Substitutions in a minibinder against a plant ADP-ribosyl cyclase/cyclic ADP-ribose hydrolase

The starting design is an 83-residue minibinder with three helices and three strands. It lies across a largely hydrophobic surface of its target, an ADP-ribosyl cyclase/cyclic ADP-ribose hydrolase from fabids (possibly one domain of that protein), and pairs with two target strands. All structures and binding outcomes here come from computation rather than experiment.

Target sequence: MAINEEATPSPSSSRPWKYHVFLSFRGEDTRNNFTGHLCRALRQKGINTFMDDELRRGEDISTALLQAIEESKISIIVFSEDYASSKWCLDELVKILDCKKSFEQMVWPVFYKVDPSDIRNYRASFGKALANHECKFKDNMEKVQIWKAALKEAANLSGWPLLDEYFSIHPL

Starting design: MRRLREIERALRILFADLDPEERRIAFAIFYGLVRSDPDLPPFSLRVNGNELRYERDPDGRPTFRFRSSDPRKRRRFRELERQ

Structure prediction before any mutation:
């Protein structure tokens, strides 16, 4: 870390960042609604946001995507119904959690129309997706176990369990 | 909207532990999503033992819910309820 960054107030990071926010999401679920709106809202506030949802072809996640994760201050994970059906989303998730450990990056899970307990306990669409991956990747079950561990870790990031005491506001 | 100032106060309580840049991002999430899509489906955001939730109540009205593992924040929320 450069001393000049500590002496210069920077709103973005303790390390040089290219992006304030990296968005991890399932494009088929949320590109044209929740995540698209989120990205626009962040960018309209001057928050440099990486949103790249269509270069996941072939066997491996792109180098550019991996670099974007590394060069981001915060990764926001938008969990949605089909998030775990995509091996690329799961590979992104593993990388995001690695960066959290290696670079002390923050990770903020968003649960969009999904219950975190279904992710943590591999139920509903998450259970189905993992069962399909177990079948498809029989020769690399170690990878499937890594994906399962990452899902559970991410679902627990925010201090599980929380008390059910809510303060509620109804906007008119 | 009078309720906007209440929501902002609740957000400041909920995210008091975030640095200024992180809090700016959390506020941008809230304002951008709520203002850009009034029919937005339910979601929740969890940060460091804190949860912001957007959902509809049984009457179909949009509702913001705030909870925290921090007992000081919970007390401040109870104080806001009493006004």
């Amino acid at each position: 870390m450069a001393i000049n960054e500590e002496a210069t107030p920077s709103p973005s990071s303790s390390r040089p960042w290219k992006y304030h926010v990296f968005l991890s999401f399932r494009g088929e679920d949320t590109r044209n609604n929740f995540t698209g709106h989120l990205c626009r809202a962040l960018r309209q506030k001057g928050i440099n946001t990486f949103m790249d949802d269509e270069l996941r072809r072939g066997e491996d996640i792109s180098t550019a995507l991996l670099q974007a994760i590394e060069e981001s201050k915060i990764s926001i994970i938008v969990f949605s119904e089909d998030y775990a059906s995509s091996k690329w989303c799961l590979d992104e998730l593993v990388k995001i959690l690695d960066c959290k450990k290696s670079f002390e990056q923050m990770v903020w899970p968003v649960f969009y129309k999904v219950d975190p307990s279904d992710i943590r306990n591999y139920r509903a669409s998450f259970g189905k997706a993992l069962a399909n991956h177990e079948c498809k990747f029989k020769d690399n079950m170690e990878k499937v176990q890594i994906w399962k561990a990452a899902l559970k870790e991410a679902a627990n990031l925010s201090g599980w369990p929380l008390l059910d005491e809510y303060f509620s506001i109804h906007p008119l | 909207m009078r309720r906007l100032r209440e929501i902002e106060r609740a957000l400041r309580i909920l995210f008091a532990d975030l640095d200024p840049e992180e809090r700016r991002i959390a506020f941008a999430i809230f304002y951008g999503l709520v203002r850009s899509d009034p029919d937005l489906p339910p979601f929740s955001l969890r940060v460091n033992g804190n949860e912001l939730r957007y959902e509809r109540d049984p009457d179909g009205r949009p509702t913001f819910r705030f909870r925290s593992s921090d007992p000081r924040k919970r007390r401040r929320f109870r104080e806001l309820e009493r006004q």

Binder helix 2 lays I25, A26 and I29 against target W108, and its L33 reaches target F34. Binder strand 1 and the preceding loop form backbone hydrogen bonds with target P109, F111 and K113. In strand 3, binder F64 and F66 pair with the backbone of target I169 and F167, a segment also flanked by helices 1 and 3. This design is the first lead, and all substitutions are in the binder.

In terms of predicted binding, V47E/E51W is a step backward from the starting design. In strand 1, binder V47 rests on target W108, whereas the glutamate meets target M106 instead. In strand 2, binder E51 hydrogen-bonds to target Y166, and the tryptophan finds no lasting partner. Either a charge beside a hydrophobic patch or the missing hydrogen bond could explain the decline, and neither substitution is kept.

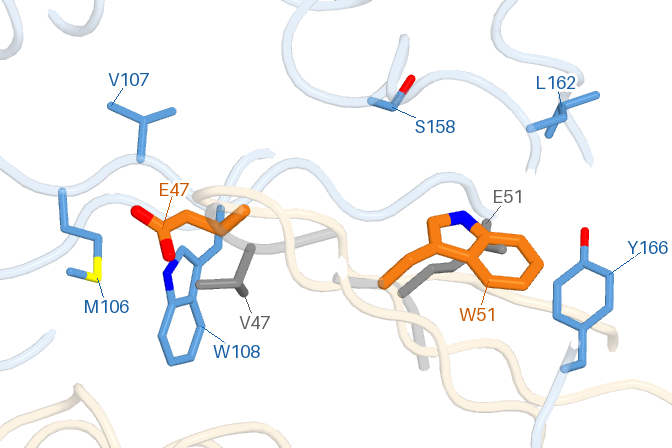
V47E/E51W near target M106, W108 and Y166, with old side chains in gray, new ones in orange and target residues in blue. Throughout, dashed lines are the polar contacts of just the one model drawn; only those that persist from model to model count as bonds in the text.

Variant I25L/F77Y has far lower predicted affinity than the current lead. Binder I25 sits among target V21, I47 and W108, and binder F77, in helix 3, lies against target F167. The variant cannot be placed on the target with confidence, so its contacts offer no explanation. The substitutions only move a side-chain branch and add a hydroxyl, which suggests that at least one site is sensitive to small changes.

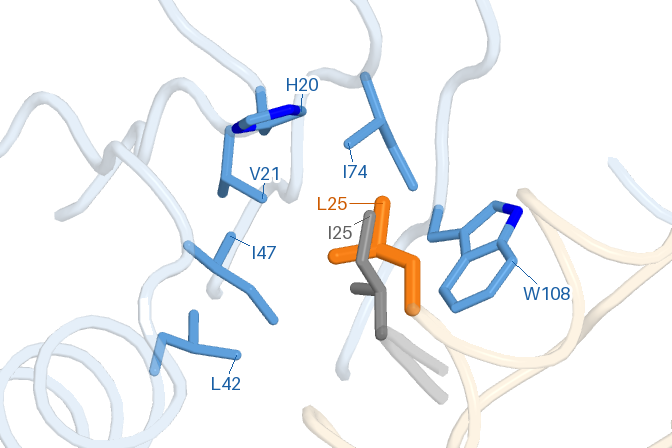
I25L among target V21, L42, I47 and W108.

What A28G/N50Y does to this binder is lower its modelled affinity. In helix 2, binder A28 leans on target K45, while the glycine only grazes target A41, L42 and K45. Binder position 50, in strand 2, hardly reaches target S158 with either side chain. Glycine may weaken the helix as well as remove a methyl group, although its effect is not separated from that of the tyrosine.

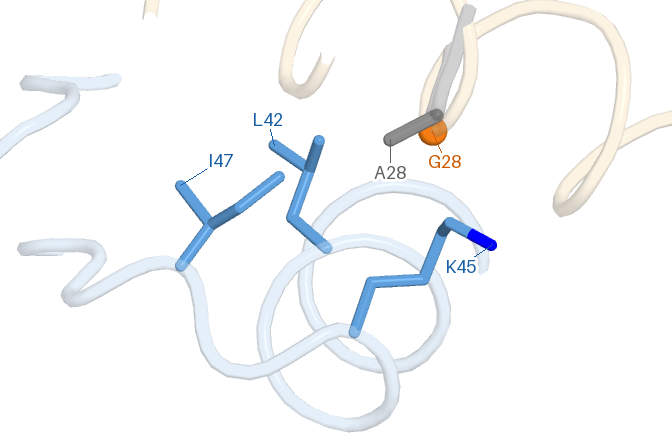
A28G beside target L42, K45 and I47.

The affinity prediction for E21R/R24E/S44A/F66A shows no real departure from the current lead, which stays in place. Binder R24 gives up its contact with target I47 and its hydrogen bond to the target K45 backbone, but the new R21 takes over both, a possible compensation. Binder A44 and A66 keep their backbone hydrogen bonds to target F111 and F167. The packing of the F66 ring is lost, perhaps offset as binder A10 and F64 close on target I169.

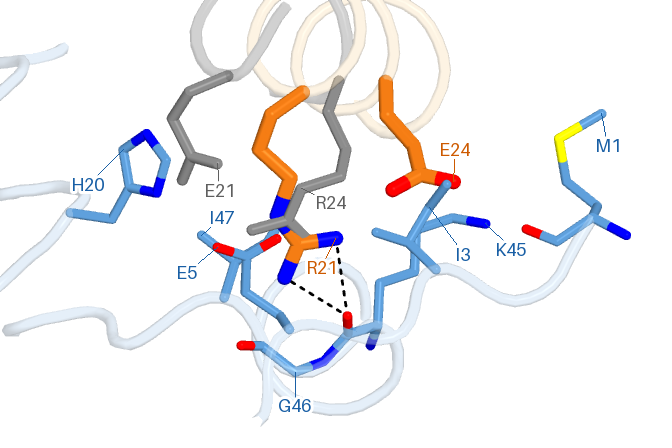
E21R/R24E near target H20, K45, G46 and I47.

For computed binding, L40D/T63V is a large improvement over the current lead, and both substitutions are carried forward. In the loop before strand 1, binder L40 touches target F34, whereas the aspartate forms a salt bridge and a backbone hydrogen bond with target K113. In strand 3, binder V63 loses the threonine's hydrogen bond to target H170 but still rests against that residue. A carboxylate complements the lysine and valine suits a strand, so either or both may contribute.

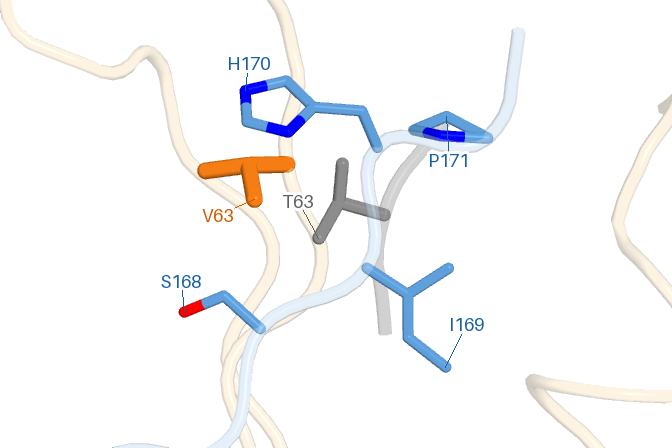
T63V beside target S168, I169, H170 and P171.

Variant F64H/F66E is expected to bind far more weakly than the current lead. Binder F64 lies against target P171 and pairs with the backbone of target I169. The histidine loses both interactions and settles against target I169 and L172. Binder E66 retains the contacts of F66 but brings a charge to target F167 and I169. Since alanine at position 66 is tolerated in an earlier combination, polarity in this hydrophobic cluster or disturbed strand pairing is a likelier cause than loss of that ring alone.

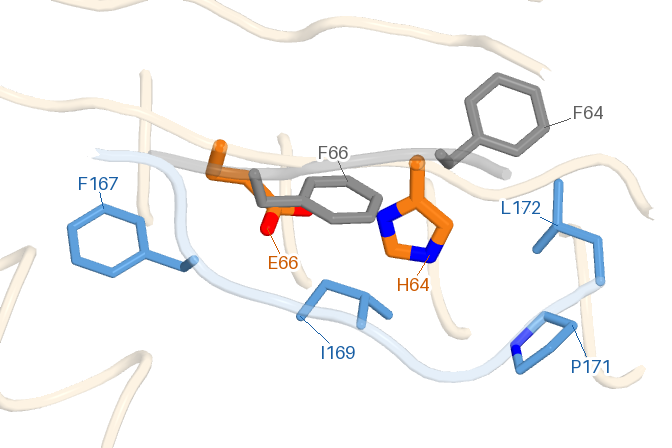
F64H/F66E against target F167, I169, P171 and L172.

The effect of I25R/R67M is to lower predicted affinity sharply. In the current lead, binder I25 fits among target V21, L42 and W108. The arginine leaves this cluster for target H20 and comes near the like charge of target K73. In strand 3, binder M67 touches target E165 and Y166 but loses the arginine's contact with target L162 and its hydrogen bond to the target L163 backbone. Both sites plausibly share the cost.

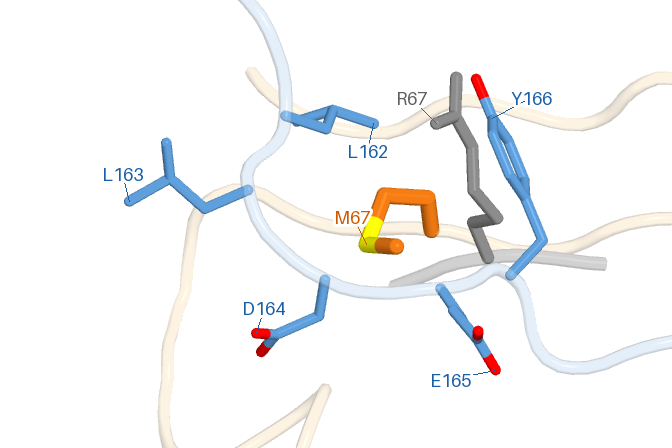
R67M alongside target L162 through Y166.

The computed affinity of E21H/L80V is about level with that of the current lead, and the pair is not adopted. Binder E21 hydrogen-bonds to target H20 and forms a salt bridge with target K73, whereas the histidine merely brushes target I47. In helix 3, binder V80 reaches target F167 as the leucine does. The polar contacts at position 21 therefore appear dispensable.

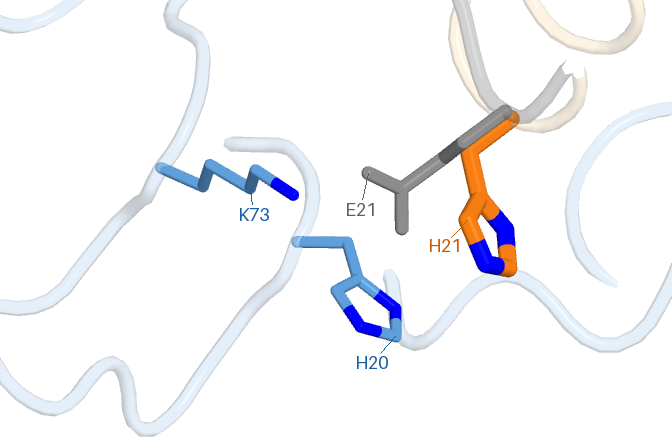
E21H near target H20 and K73.

In terms of modelled binding, S44A/R46V is neither a gain nor a loss, so the current lead stands. Binder A44 keeps the backbone hydrogen bond to target F111 and also packs against it. Binder R46 touches target S158 and L162, while the valine contacts target P109, F111 and S158 and pairs with the P109 backbone. This part of strand 1 seems to accept different side chains while its backbone remains paired.

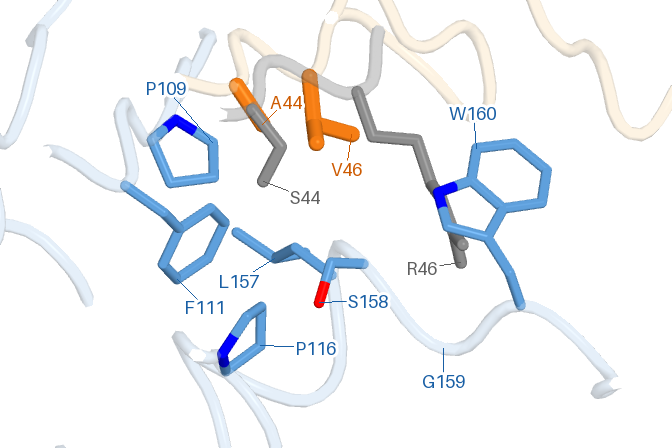
S44A/R46V beside target P109, F111 and S158.

Variant E21Q/R65W has a predicted affinity similar to that of the current lead and is not kept. Binder Q21 preserves the hydrogen bond to target H20 without the salt bridge to target K73. In strand 3, binder W65 lies on target Y166 as the arginine does, and replaces a hydrogen bond to target S168 with packing. The exchange appears roughly even.

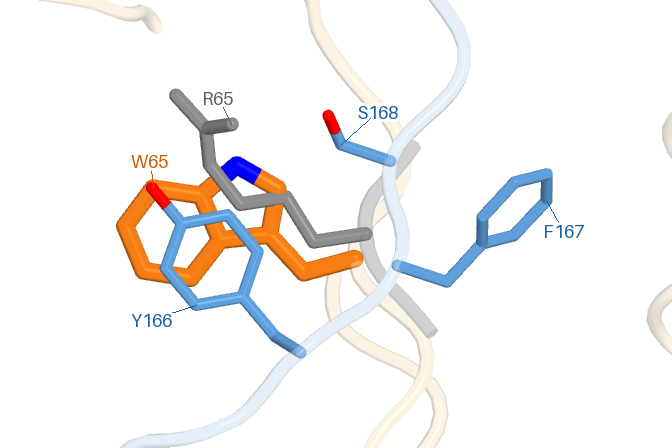
R65W against target Y166, F167 and S168.

Introducing E21Q/R24W/D40Y/R67H lowers the expected affinity. Binder Q21 still bonds to target H20, and W24 covers target A41, L42, K45 and I47, far more than R24 does. However, binder Y40 exchanges the salt bridge to target K113 for contact with target F34 and Y112. Binder H67 only skims the loop around target L163, where the arginine makes a hydrogen bond. The losses at positions 40 and 67 may outweigh the added aromatic packing.

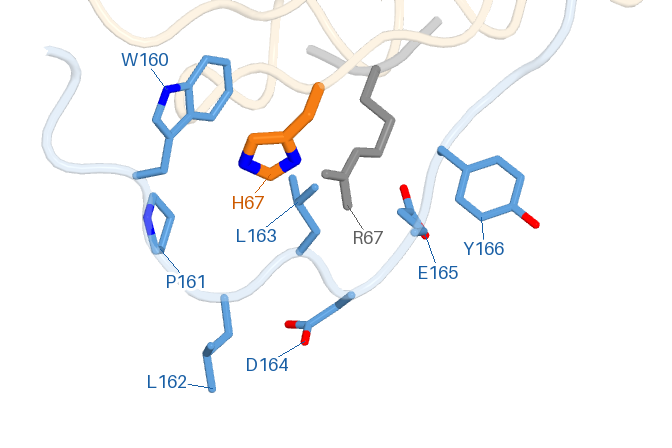
R67H alongside target W160 through Y166.

The affinity prediction for E21R/E22A/A26L/A28S is a steep decline from the current lead. All four sites lie in helix 2. Binder R21 scarcely reaches target H20, while A22 and L26 both remain on target W108. Binder S28 meets target K45 instead of the alanine's partners, target A41 and L42. A bulkier residue facing the tryptophan or a polar one at position 28 may shift the helix, consistent with binder I25 losing target L42 and binder I29 losing target V110.

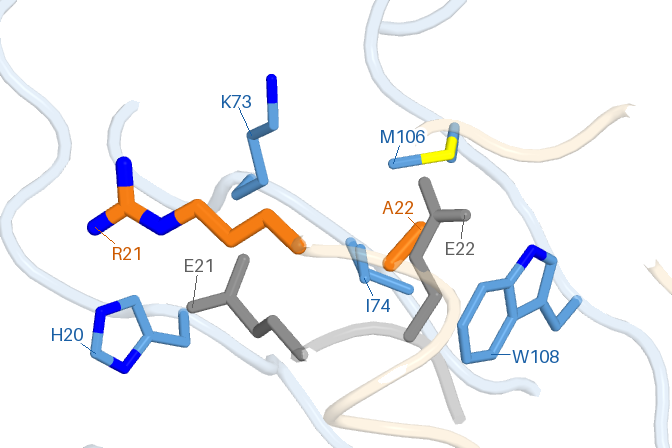
E21R/E22A near target H20, K73, M106 and W108.

For predicted binding, E21R/E22Q/L33F/F43I is an improvement, and this variant becomes the current lead. Binder R21 hydrogen-bonds to target H20, and binder Q22 stays on target W108 while leaving target M106. Binder F33 keeps the leucine's contact with target F34 and extends to target V110. Those are the two residues that binder F43 covers before the change, and the smaller I43 moves to target Y112. The aromatic ring in effect passes from strand 1 to helix 2, which may fill this hydrophobic patch better, though no substitution is tested alone.

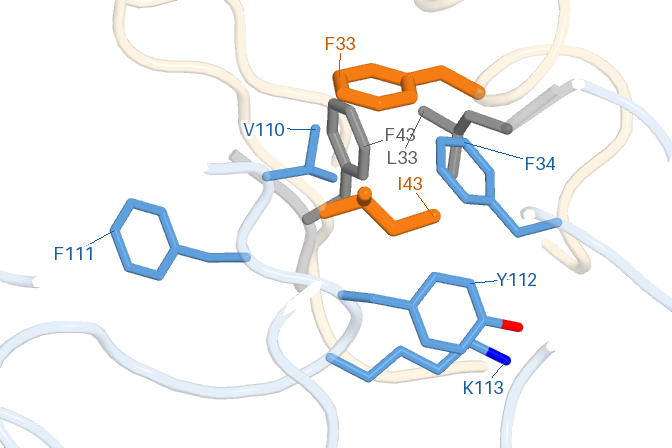
L33F/F43I among target F34, V110 and Y112.

Variant I29P/F64M has lower computed affinity than the current lead. Binder I29 spans target L38 and W108, whereas the proline touches target F34 and L38 and leaves the tryptophan. Binder M64 preserves both the backbone bond to target I169 and the contact with target P171. Proline lacks the amide hydrogen that a helix normally uses, making it the more likely cause, but the methionine cannot be excluded.

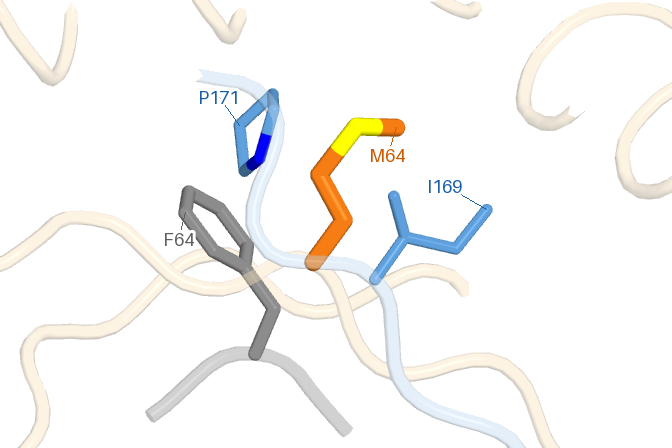
F64M beside target I169 and P171.

What G49K/L80V does is reduce modelled affinity. Binder G49, in the turn between strands 1 and 2, lies just within reach of target S158, W160 and L162, and the lysine makes no persistent contact. Binder V80 again stays on target F167. Because L80V is tolerated in an earlier pair, suspicion falls on the turn, which may need the backbone freedom of glycine.

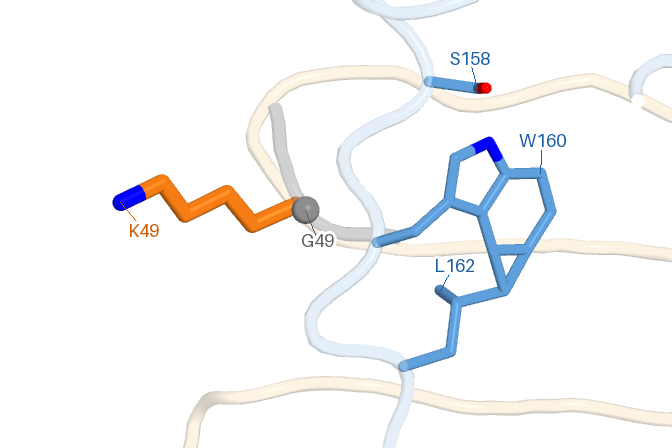
G49K near target S158, W160 and L162.

The expected affinity of L18I/S36A marks a decline from the current lead. Both sites are in binder loops. Position 18 touches target W108 with either isomer, and A36 settles on target F34, which the serine only grazes. The local contacts do not explain the result, although binder R35 nearby loses its hydrogen bond to target H37.

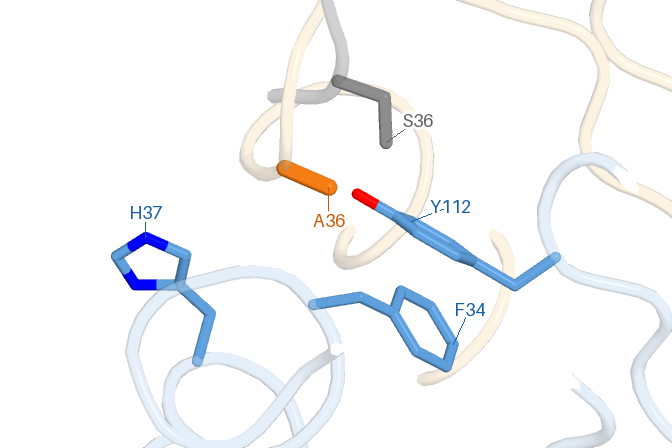
S36A near target F34, H37 and Y112.

In terms of predicted binding, V63L/R74M is a step backward from the current lead. Binder L63 stays on target H170 and adds target S168. In helix 3, binder M74 still lies against target L163 and E165 but cannot form the arginine's salt bridge to that glutamate. The lost charge pair, or leucine's weaker preference for strands, could account for the drop.

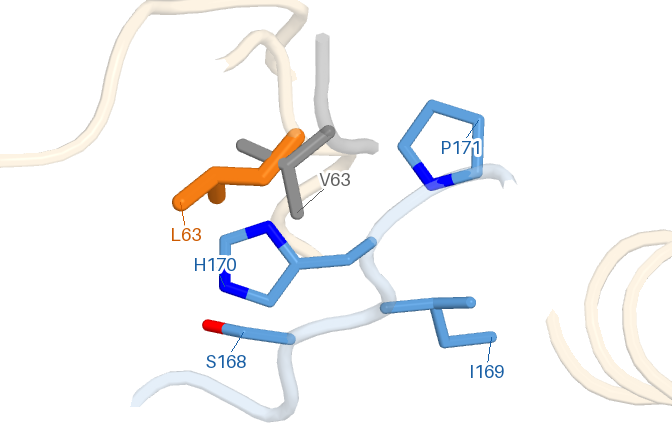
V63L beside target S168, I169, H170 and P171.

The best design overall carries E21R/E22Q/L33F/L40D/F43I/T63V. It is predicted to bind far better than the starting design, and its interface is modelled with confidence.

Final design: MRRLREIERALRILFADLDPRQRRIAFAIFYGFVRSDPDDPPISLRVNGNELRYERDPDGRPVFRFRSSDPRKRRRFRELERQ

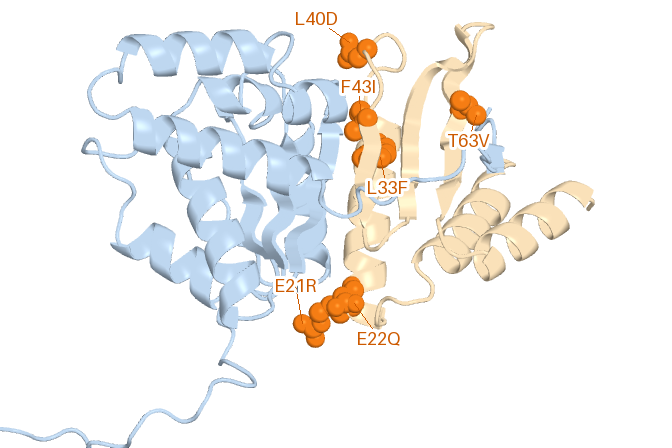
The final complex, with the target in pale blue, the binder in pale orange and side chains that differ from the start as orange spheres.

The predictions favor a binder that pairs with both target strands and covers the neighboring surface with well-fitted hydrophobic side chains. Because substitutions come in groups, preferences at single positions remain inferences. Around target W108, the favored helix 2 has isoleucine at 25 and 29 and alanine at 26 and 28. Phenylalanine at binder 33 with isoleucine at 43 suits target F34, V110 and Y112. Valine at binder 63 and nonpolar residues at 64, 66, 77 and 80 suit the target segment from F167 to P171.

At the edges, the predictions favor binder D40 opposite target K113, binder R67 at the target L163 backbone and binder R74 opposite target E165, with glycine kept in the turn at 49. Binder positions 21, 44, 46 and 65 appear tolerant. The predictions argue against charges at the hydrophobic binder positions 25, 47 and 66, against glycine or proline within helix 2, and against giving up the salt bridges to target K113 and E165 for packing alone.